User: Which surface of the bacterial hydrogenase maturation factor HybG does this 74-residue minibinder cover?

Target: MCLGIPGQILEIKDVDNLLAVVSVAGVKREVNIACLVGPQQTPEDCVGFWVLVHVGFAMARIDEQEAAEMLIALSELDELE

Starting binder: GPAAGLSPREIPRRIGEKKVAFHRRVLERALREGKSLREAAEELFEDFKRDVEEIVGEEEAERRVERYREDILN

In silico complex, binder last:
């Protein structure tokens, strides 16, 4: 069973391939952020966002309070991997 | 249909938002009802499928949700 885990975008690693470095529970991972990018939002605009990360992709931006609540829930269910 | 007028960029973004909502609901249900994440997710996949149908239509939603189901349950 594999749920998404909140993480914070730290920097853009590869603008052409839309890869970012995301801190997920204290561990840096390379994550595809293509779902966040659009006419009003460049890759660089996404630095600092909290996002839900699943299977190497940032699914969408979440706010910091929502990220905190989800991390607490994941910890209580022993799902932080 | 529901996908009419959406740019290629908007469809992935809108689906991503529905995925976040699905993950949130699974966590909430598992904690509130004291059930496993697998059981909670199984109960919520039909609601997620309906959310995706609003974006890409029934046939495409079926393909996407079935693939996503494997990502979640494996």
């Amino acid at each position: 069973m594999c749920l998404g885990i909140p993480g914070q975008i730290l920097e853009i690693k590869d603008v052409d391939n839309l890869l970012a470095v995301v801190s997920v529970a204290g561990v840096k991972r390379e994550v595809n952020i293509a779902c966040l990018v659009g006419p009003q939002q460049t890759p660089e605009d996404c630095v600092g966002f909290w996002v839900l990360v699943h299977v190497g992709f940032a699914m969408a931006r979440i706010d910091e309070q929502e990220a905190a609540e989800m991390l607490i829930a994941l910890s209580e269910l022993d799902e932080l991997e | 249909g529901p996908a009419a007028g959406l740019s290629p960029r908007e469809i992935p973004r809108r689906i991503g938002e529905k995925k976040v909502a699905f993950h949130r609901r699974v966590l909430e249900r598992a904690l509130r009802e004291g059930k496993s994440l697998r059981e909670a997710a199984e109960e919520l996949f039909e609601d997620f499928k309906r959310d995706v149908e609003e974006i890409v239509g029934e046939e495409e939603a079926e393909r996407r949700v079935e693939r996503y189901r494997e990502d979640i349950l494996n």

Model: It covers a largely hydrophobic patch formed by the target's N-terminal Met1 to Gly4, a strand surface carrying Leu52, His54 and Met59, and a helical stretch from Glu66 to Leu77. The binder's first helix lies across this patch, while its second and third helices meet the target's N-terminus. All structures and binding effects here are computed estimates that experiments would have to confirm.

User: Is there any binding penalty from the swap Leu27Glu?

Model: Yes, a large predicted penalty. In the binder's first helix, Leu27 rests against target Leu3, Met70, Ala73 and Leu74. With glutamate, no reliable binding arrangement emerges, probably because burying a charge among these nonpolar side chains is costly.

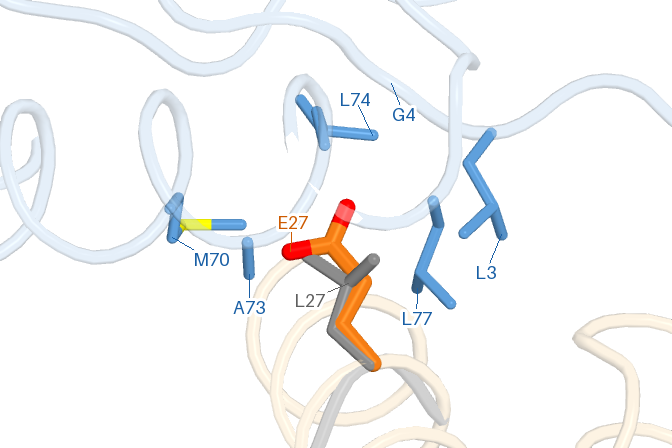
Leu27Glu overlaid on the earlier pose, with the old side chain gray, the new one orange, and target residues including Leu3, Met70 and Leu74 blue. Dashes in these pictures mark polar contacts in a single prediction; the discussion ignores those that don't recur across predictions.

User: Does Arg13Leu cost us anything in binding?

Model: Yes, predicted binding drops. Either side chain at this first-helix position only grazes target Cys35. Elsewhere, binder Ala30 gains target Leu77 while binder Val20 loses target Met59, but the contacts offer no clear cause.

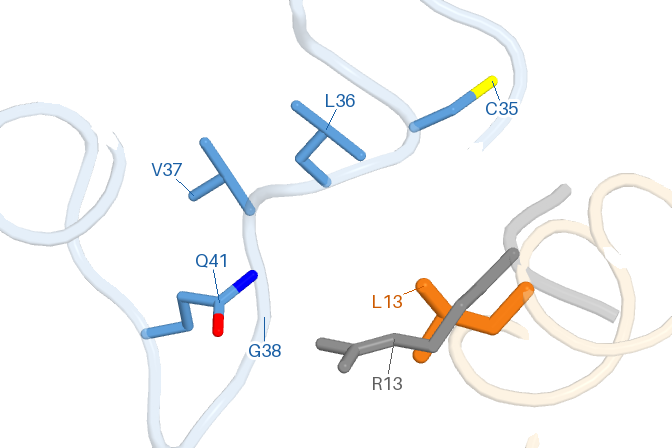
Arg13Leu with target Cys35 to Gly38 and Gln41.

User: Does the Leu31Phe candidate enhance binding?

Model: No, it sharply reduces predicted binding. Leu31, in the first helix, fits against target Ala73 and Leu77. Phenylalanine meets target Glu76 instead, and binder Leu27 also loses its contact with Ala73. The ring seems too bulky to settle where leucine does.

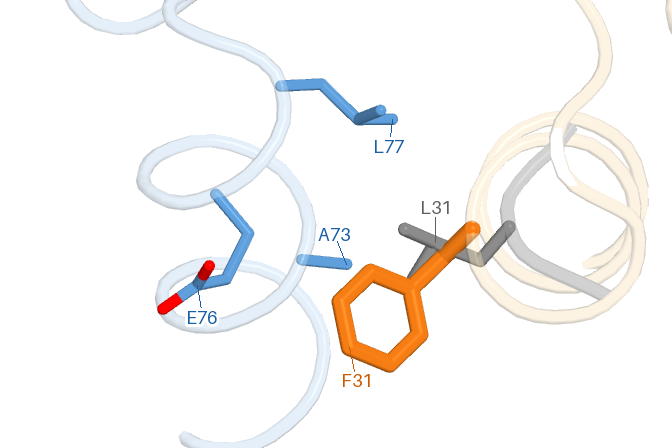
Leu31Phe with target Ala73, Glu76 and Leu77.

User: How does Ala41Asp fare compared with the running best?

Model: It fares far worse in the predictions. Ala41, in the second helix, lightly brushes target Met1, and with aspartate the binder cannot be placed with confidence. A larger, charged group probably fits poorly so close to the methionine.

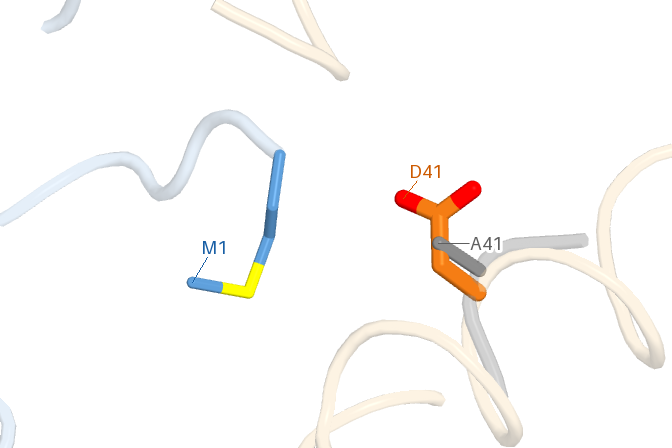
Ala41Asp with target Met1.

User: Any binding penalty from Pro12Lys?

Model: Yes, a penalty is predicted. Pro12, in the first helix, hardly reaches target Cys35, whereas lysine lies against it. Binder Ala30 also gains target Leu77, and binder Val20 loses target Met59. The added contacts evidently do not ensure a better design.

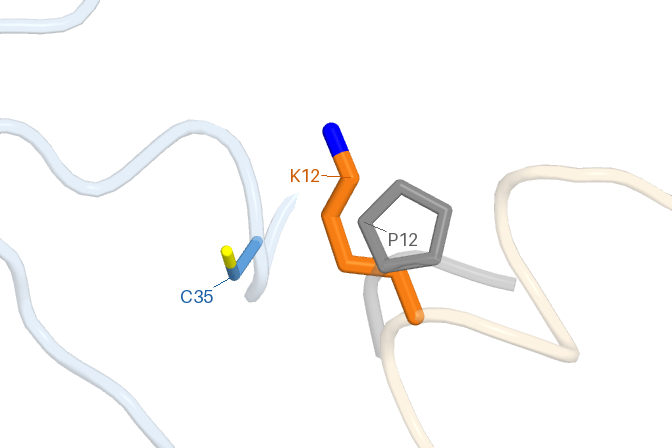
Pro12Lys with target Cys35.

User: Does Arg24Asp cost us anything?

Model: Yes, much of the predicted binding is lost. Arg24, in the first helix, forms a salt bridge with target Glu66. Aspartate leaves no dependable model of the complex, plausibly because it turns that attraction into repulsion.

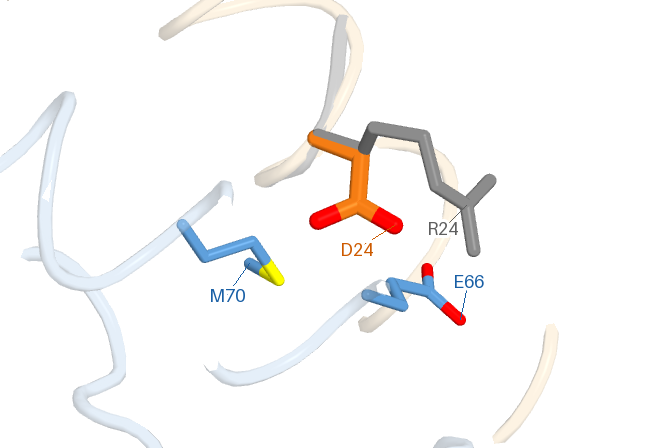
Arg24Asp overlaid on the earlier pose, with target Glu66 and Met70.

User: Does Arg24Glu enhance binding?

Model: No, it greatly reduces computed binding. Glutamate reaches farther than aspartate, yet the binder's placement is again uncertain. Both acids remove the salt bridge to target Glu66, which suggests that positive charge matters here.

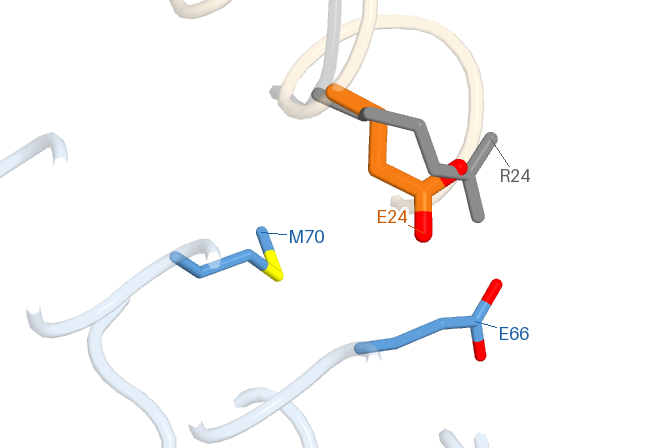
Arg24Glu with target Glu66 and Met70.

User: Briefly, how does Ile72Leu compare with the running best?

Model: It is predicted to fare better, and becomes the running best. In the third helix, Ile72 touches target Met1 and His54 and shares a backbone hydrogen bond with target Cys2. Leucine keeps only Met1. Binder Leu37 also loses target Leu77, and binder Tyr68 eases away from target His54. These losses do not explain the gain.

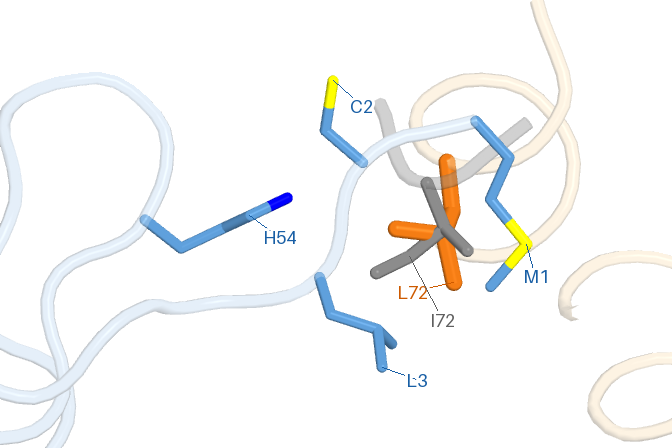
Ile72Leu with target Met1, Cys2, Leu3 and His54.

User: With Leu72 carried forward, is there any penalty from Arg13His?

Model: Yes, the modelled binding is weaker. Histidine, like arginine, only skims target Cys35, so the contacts leave this unexplained. Since leucine also does worse here, arginine's charge or length may help indirectly.

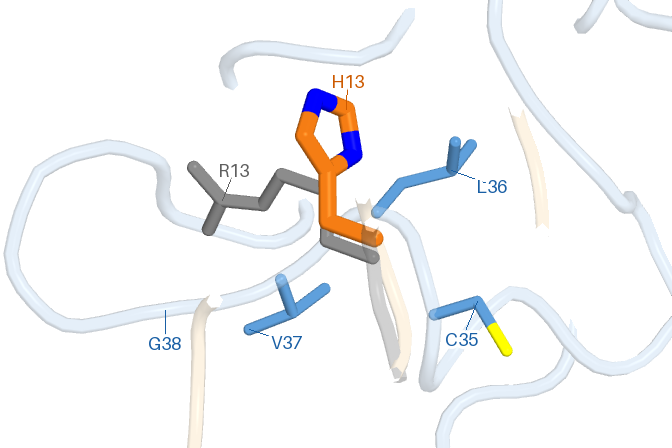
Arg13His with target Cys35 to Gly38.

User: Does Leu27Ile cost us any binding?

Model: Yes, the predicted loss is large. Isoleucine keeps target Leu3 and Leu74 but gives up Met70 and Ala73. New contacts from binder Ala30 and Leu37 to target Leu77, and binder Tyr68 to target His54, do not compensate. Isoleucine branches closer to the backbone, so this site seems to need leucine's shape as well as its hydrophobicity.

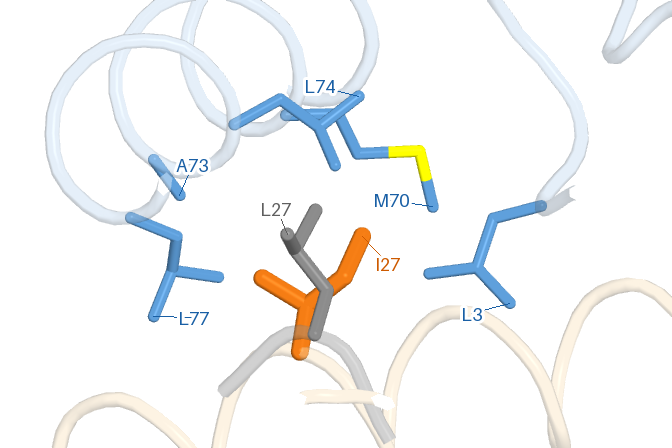
Leu27Ile with target Leu3, Met70, Ala73, Leu74 and Leu77.

User: Does the Leu37Gln candidate enhance binding?

Model: No, expected binding falls steeply. Leu37, in the second helix, contacts target Met1, Leu3 and Glu79. Glutamine touches target Leu3 and Leu77 and hydrogen-bonds to the Leu3 backbone. Despite some gains elsewhere, binder Lys19 loses target Met59, and binder Val20 loses target Leu52 and Ala60. A polar group here may shift the first helix away from the target's strands.

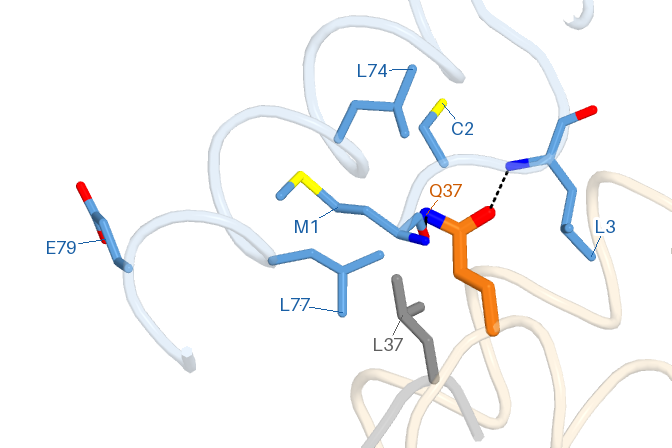
Leu37Gln with target residues including Met1, Leu3, Leu77 and Glu79.

User: How does Tyr68Val fare against the running best?

Model: It is predicted to fare worse. Tyr68, in the third helix, brushes target His54 and Met59, while valine makes no lasting contact. Binder Leu72 gains contacts with target Cys2 and Leu3, but binder Ala41 loses target Met1. The ring's reach may be useful even when its touch is light.

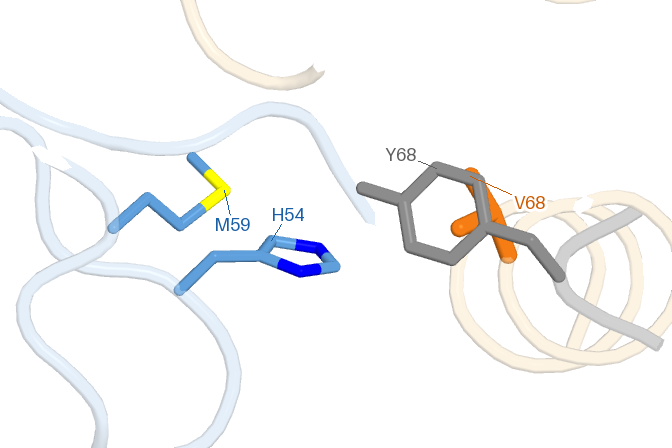
Tyr68Val with target His54 and Met59.

User: Any binding penalty from His23Met?

Model: Yes, a heavy one is predicted. His23, in the first helix, sits among target Leu3, Leu52, His54 and Met59 and hydrogen-bonds to the backbone of target Gly4. Methionine contacts target Leu3, Gly4, Leu52, Met70 and Leu74 but cannot donate that bond. Other contacts shift too, though the missing polar partner is a likely cause.

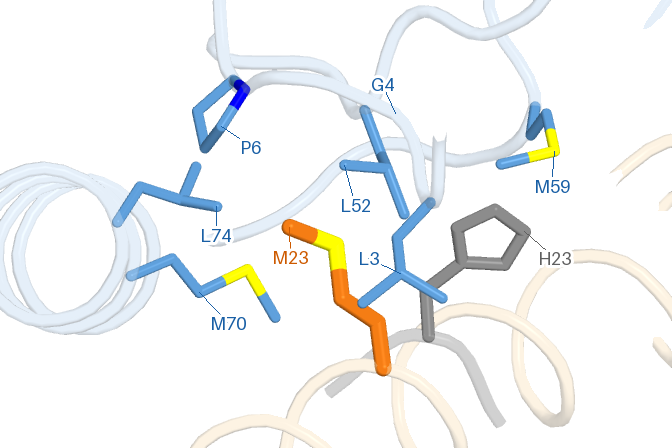
His23Met with target residues including Leu3, Gly4, Leu52 and Met70.

User: Does His23Gln cost us anything?

Model: No, it gains predicted binding, making Ile72Leu+His23Gln the running best. Glutamine keeps the hydrogen bond to target Gly4 and nestles against Leu3, Gly4 and Leu52, leaving His54 and Met59. Its flexible amide may make that bond more comfortably. Elsewhere, binder Ala30 and Leu37 gain target Leu77 and binder Tyr68 gains target His54, while binder Val26 and Leu27 lose target Leu3 and binder Leu72 loses target Met1.

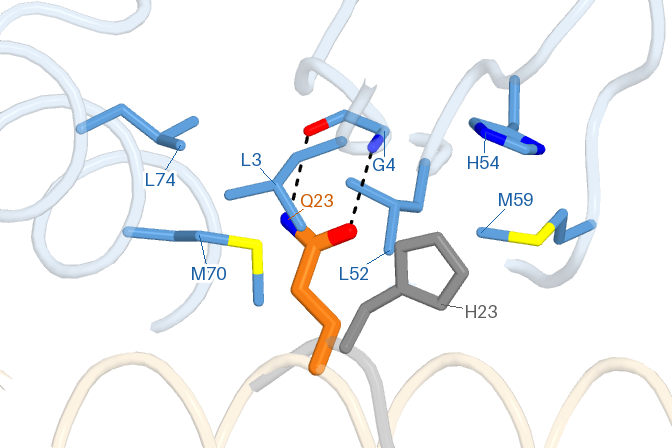
His23Gln with target residues including Leu3, Gly4, Leu52 and His54.

User: Does adding Ile11Val to those two swaps enhance binding?

Model: No, predicted binding is essentially unaltered, and the swap is not kept. Neither side chain at this first-helix position steadily touches the target, so trimming one carbon probably matters little.

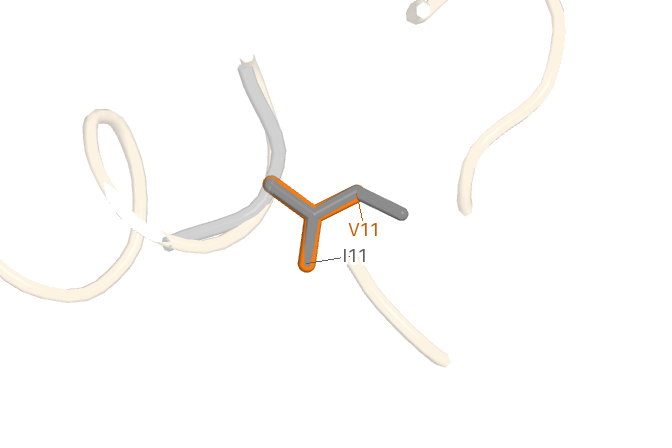
Ile11Val, with no target residue near enough to draw.

User: How does Lys19Phe fare?

Model: Worse than the running best, as computed. Lys19, in the first helix, lies against target Met59, and phenylalanine adds target Leu52 and His54. However, the backbone bond with target Cys2 moves from binder Leu72 to binder Asp71, Leu72 trades target Leu3 for Met1, and binder Leu73 loses Met1. The ring may be nudging the third helix out of place.

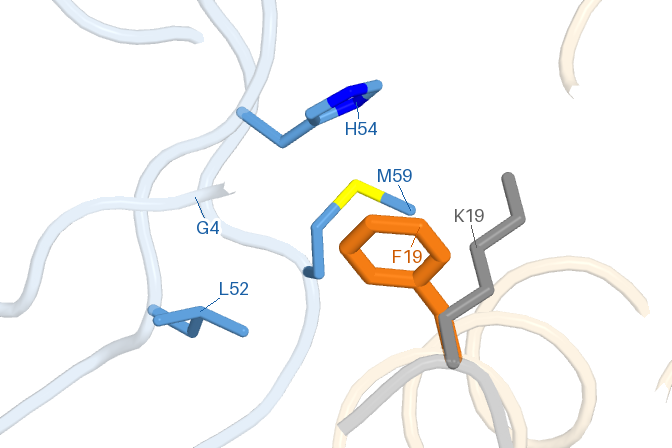
Lys19Phe with target Gly4, Leu52, His54 and Met59.

User: Any penalty from Leu72Val?

Model: None is predicted, and no bonus either, so leucine stays. In the running best, Leu72 has the backbone bond with target Cys2 and touches target Leu3 and His54. Valine keeps only the bond, and binder Ala41 loses target Met1. A backbone bond needs no particular side chain, which may explain this tolerance, though not leucine's earlier advantage over isoleucine.

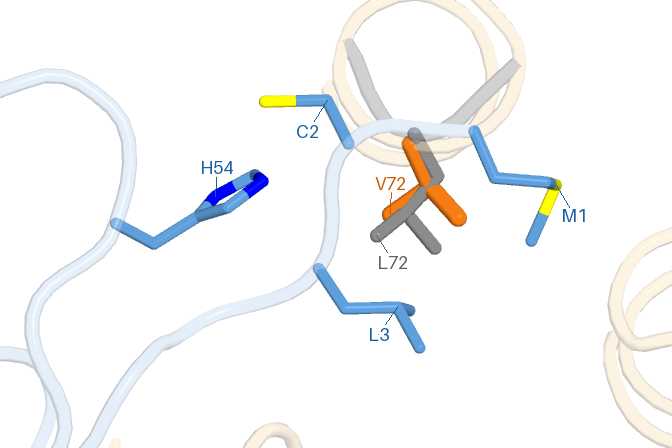
Leu72Val with target Met1, Cys2, Leu3 and His54.

User: Does Gln23Asn cost us any binding?

Model: Yes, a great deal, by prediction. Asparagine still touches target Leu3 and Leu52, but hydrogen-bonds to the backbone of Leu3 instead of Gly4. Binder Leu27, Leu37 and Tyr68 lose target Met70, Leu77 and His54, respectively. One carbon shorter than glutamine, it seems unable to reach the partner that glutamine and histidine share.

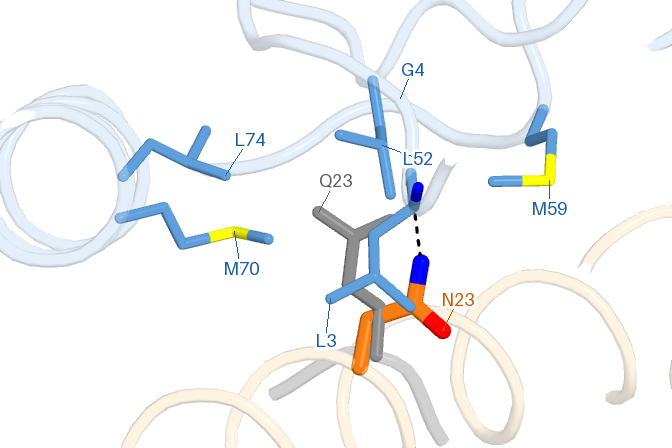
Gln23Asn with target residues including Leu3, Gly4 and Leu52.

User: Does the Ser36Thr candidate enhance binding?

Model: No, modelled binding stays about the same, and serine remains. Neither residue, in the loop before the second helix, holds a contact with the target. Binder Ala41 loses target Met1 without an apparent cost.

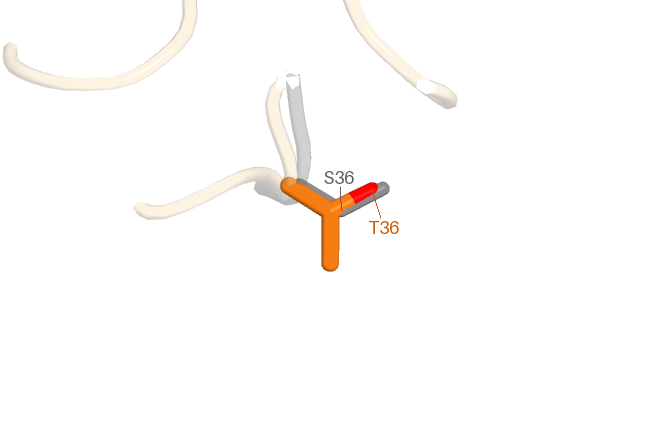
Ser36Thr, with no target residue near enough to draw.

User: Which design is best overall?

Model: His23Gln+Ile72Leu, which is predicted to bind better than the starting design and has a confidently modelled interface.

Its sequence: GPAAGLSPREIPRRIGEKKVAFQRRVLERALREGKSLREAAEELFEDFKRDVEEIVGEEEAERRVERYREDLLN

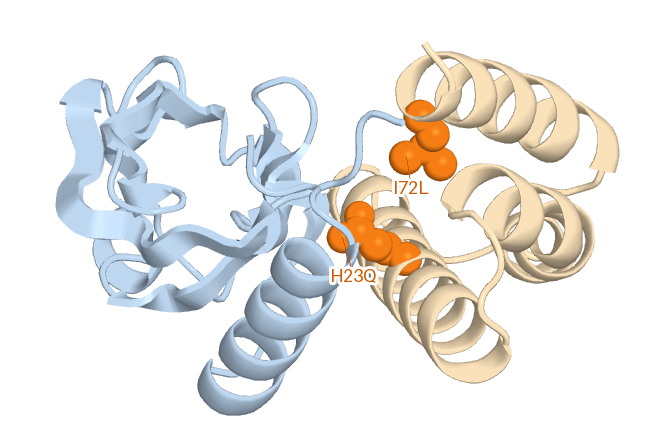
The whole complex, with the target pale blue, the binder pale orange and the His23Gln+Ile72Leu side chains as orange spheres.

User: What does this target want from a binder?

Model: The predictions favor closely fitted nonpolar side chains around a few precise polar contacts. On the binder, that means leucines at 27 and 31 against the target's helix, and at 37 against its N-terminus. Position 23 does best with a hydrogen-bond donor that reaches the backbone of target Gly4, glutamine ahead of histidine, and position 24 with arginine facing target Glu66. Leucine or valine suits position 72, whose backbone pairs with target Cys2. Binder Val20 also covers the target's strands, though no swap tests it.

The predictions further favor keeping binder Pro12, Arg13, Ala41 and Tyr68, while the conservative swaps at 11 and 36 make little difference. They disfavor acids at 24, 27 and 41, phenylalanine at 19 and 31, isoleucine at 27, glutamine at 37, and methionine or asparagine at 23.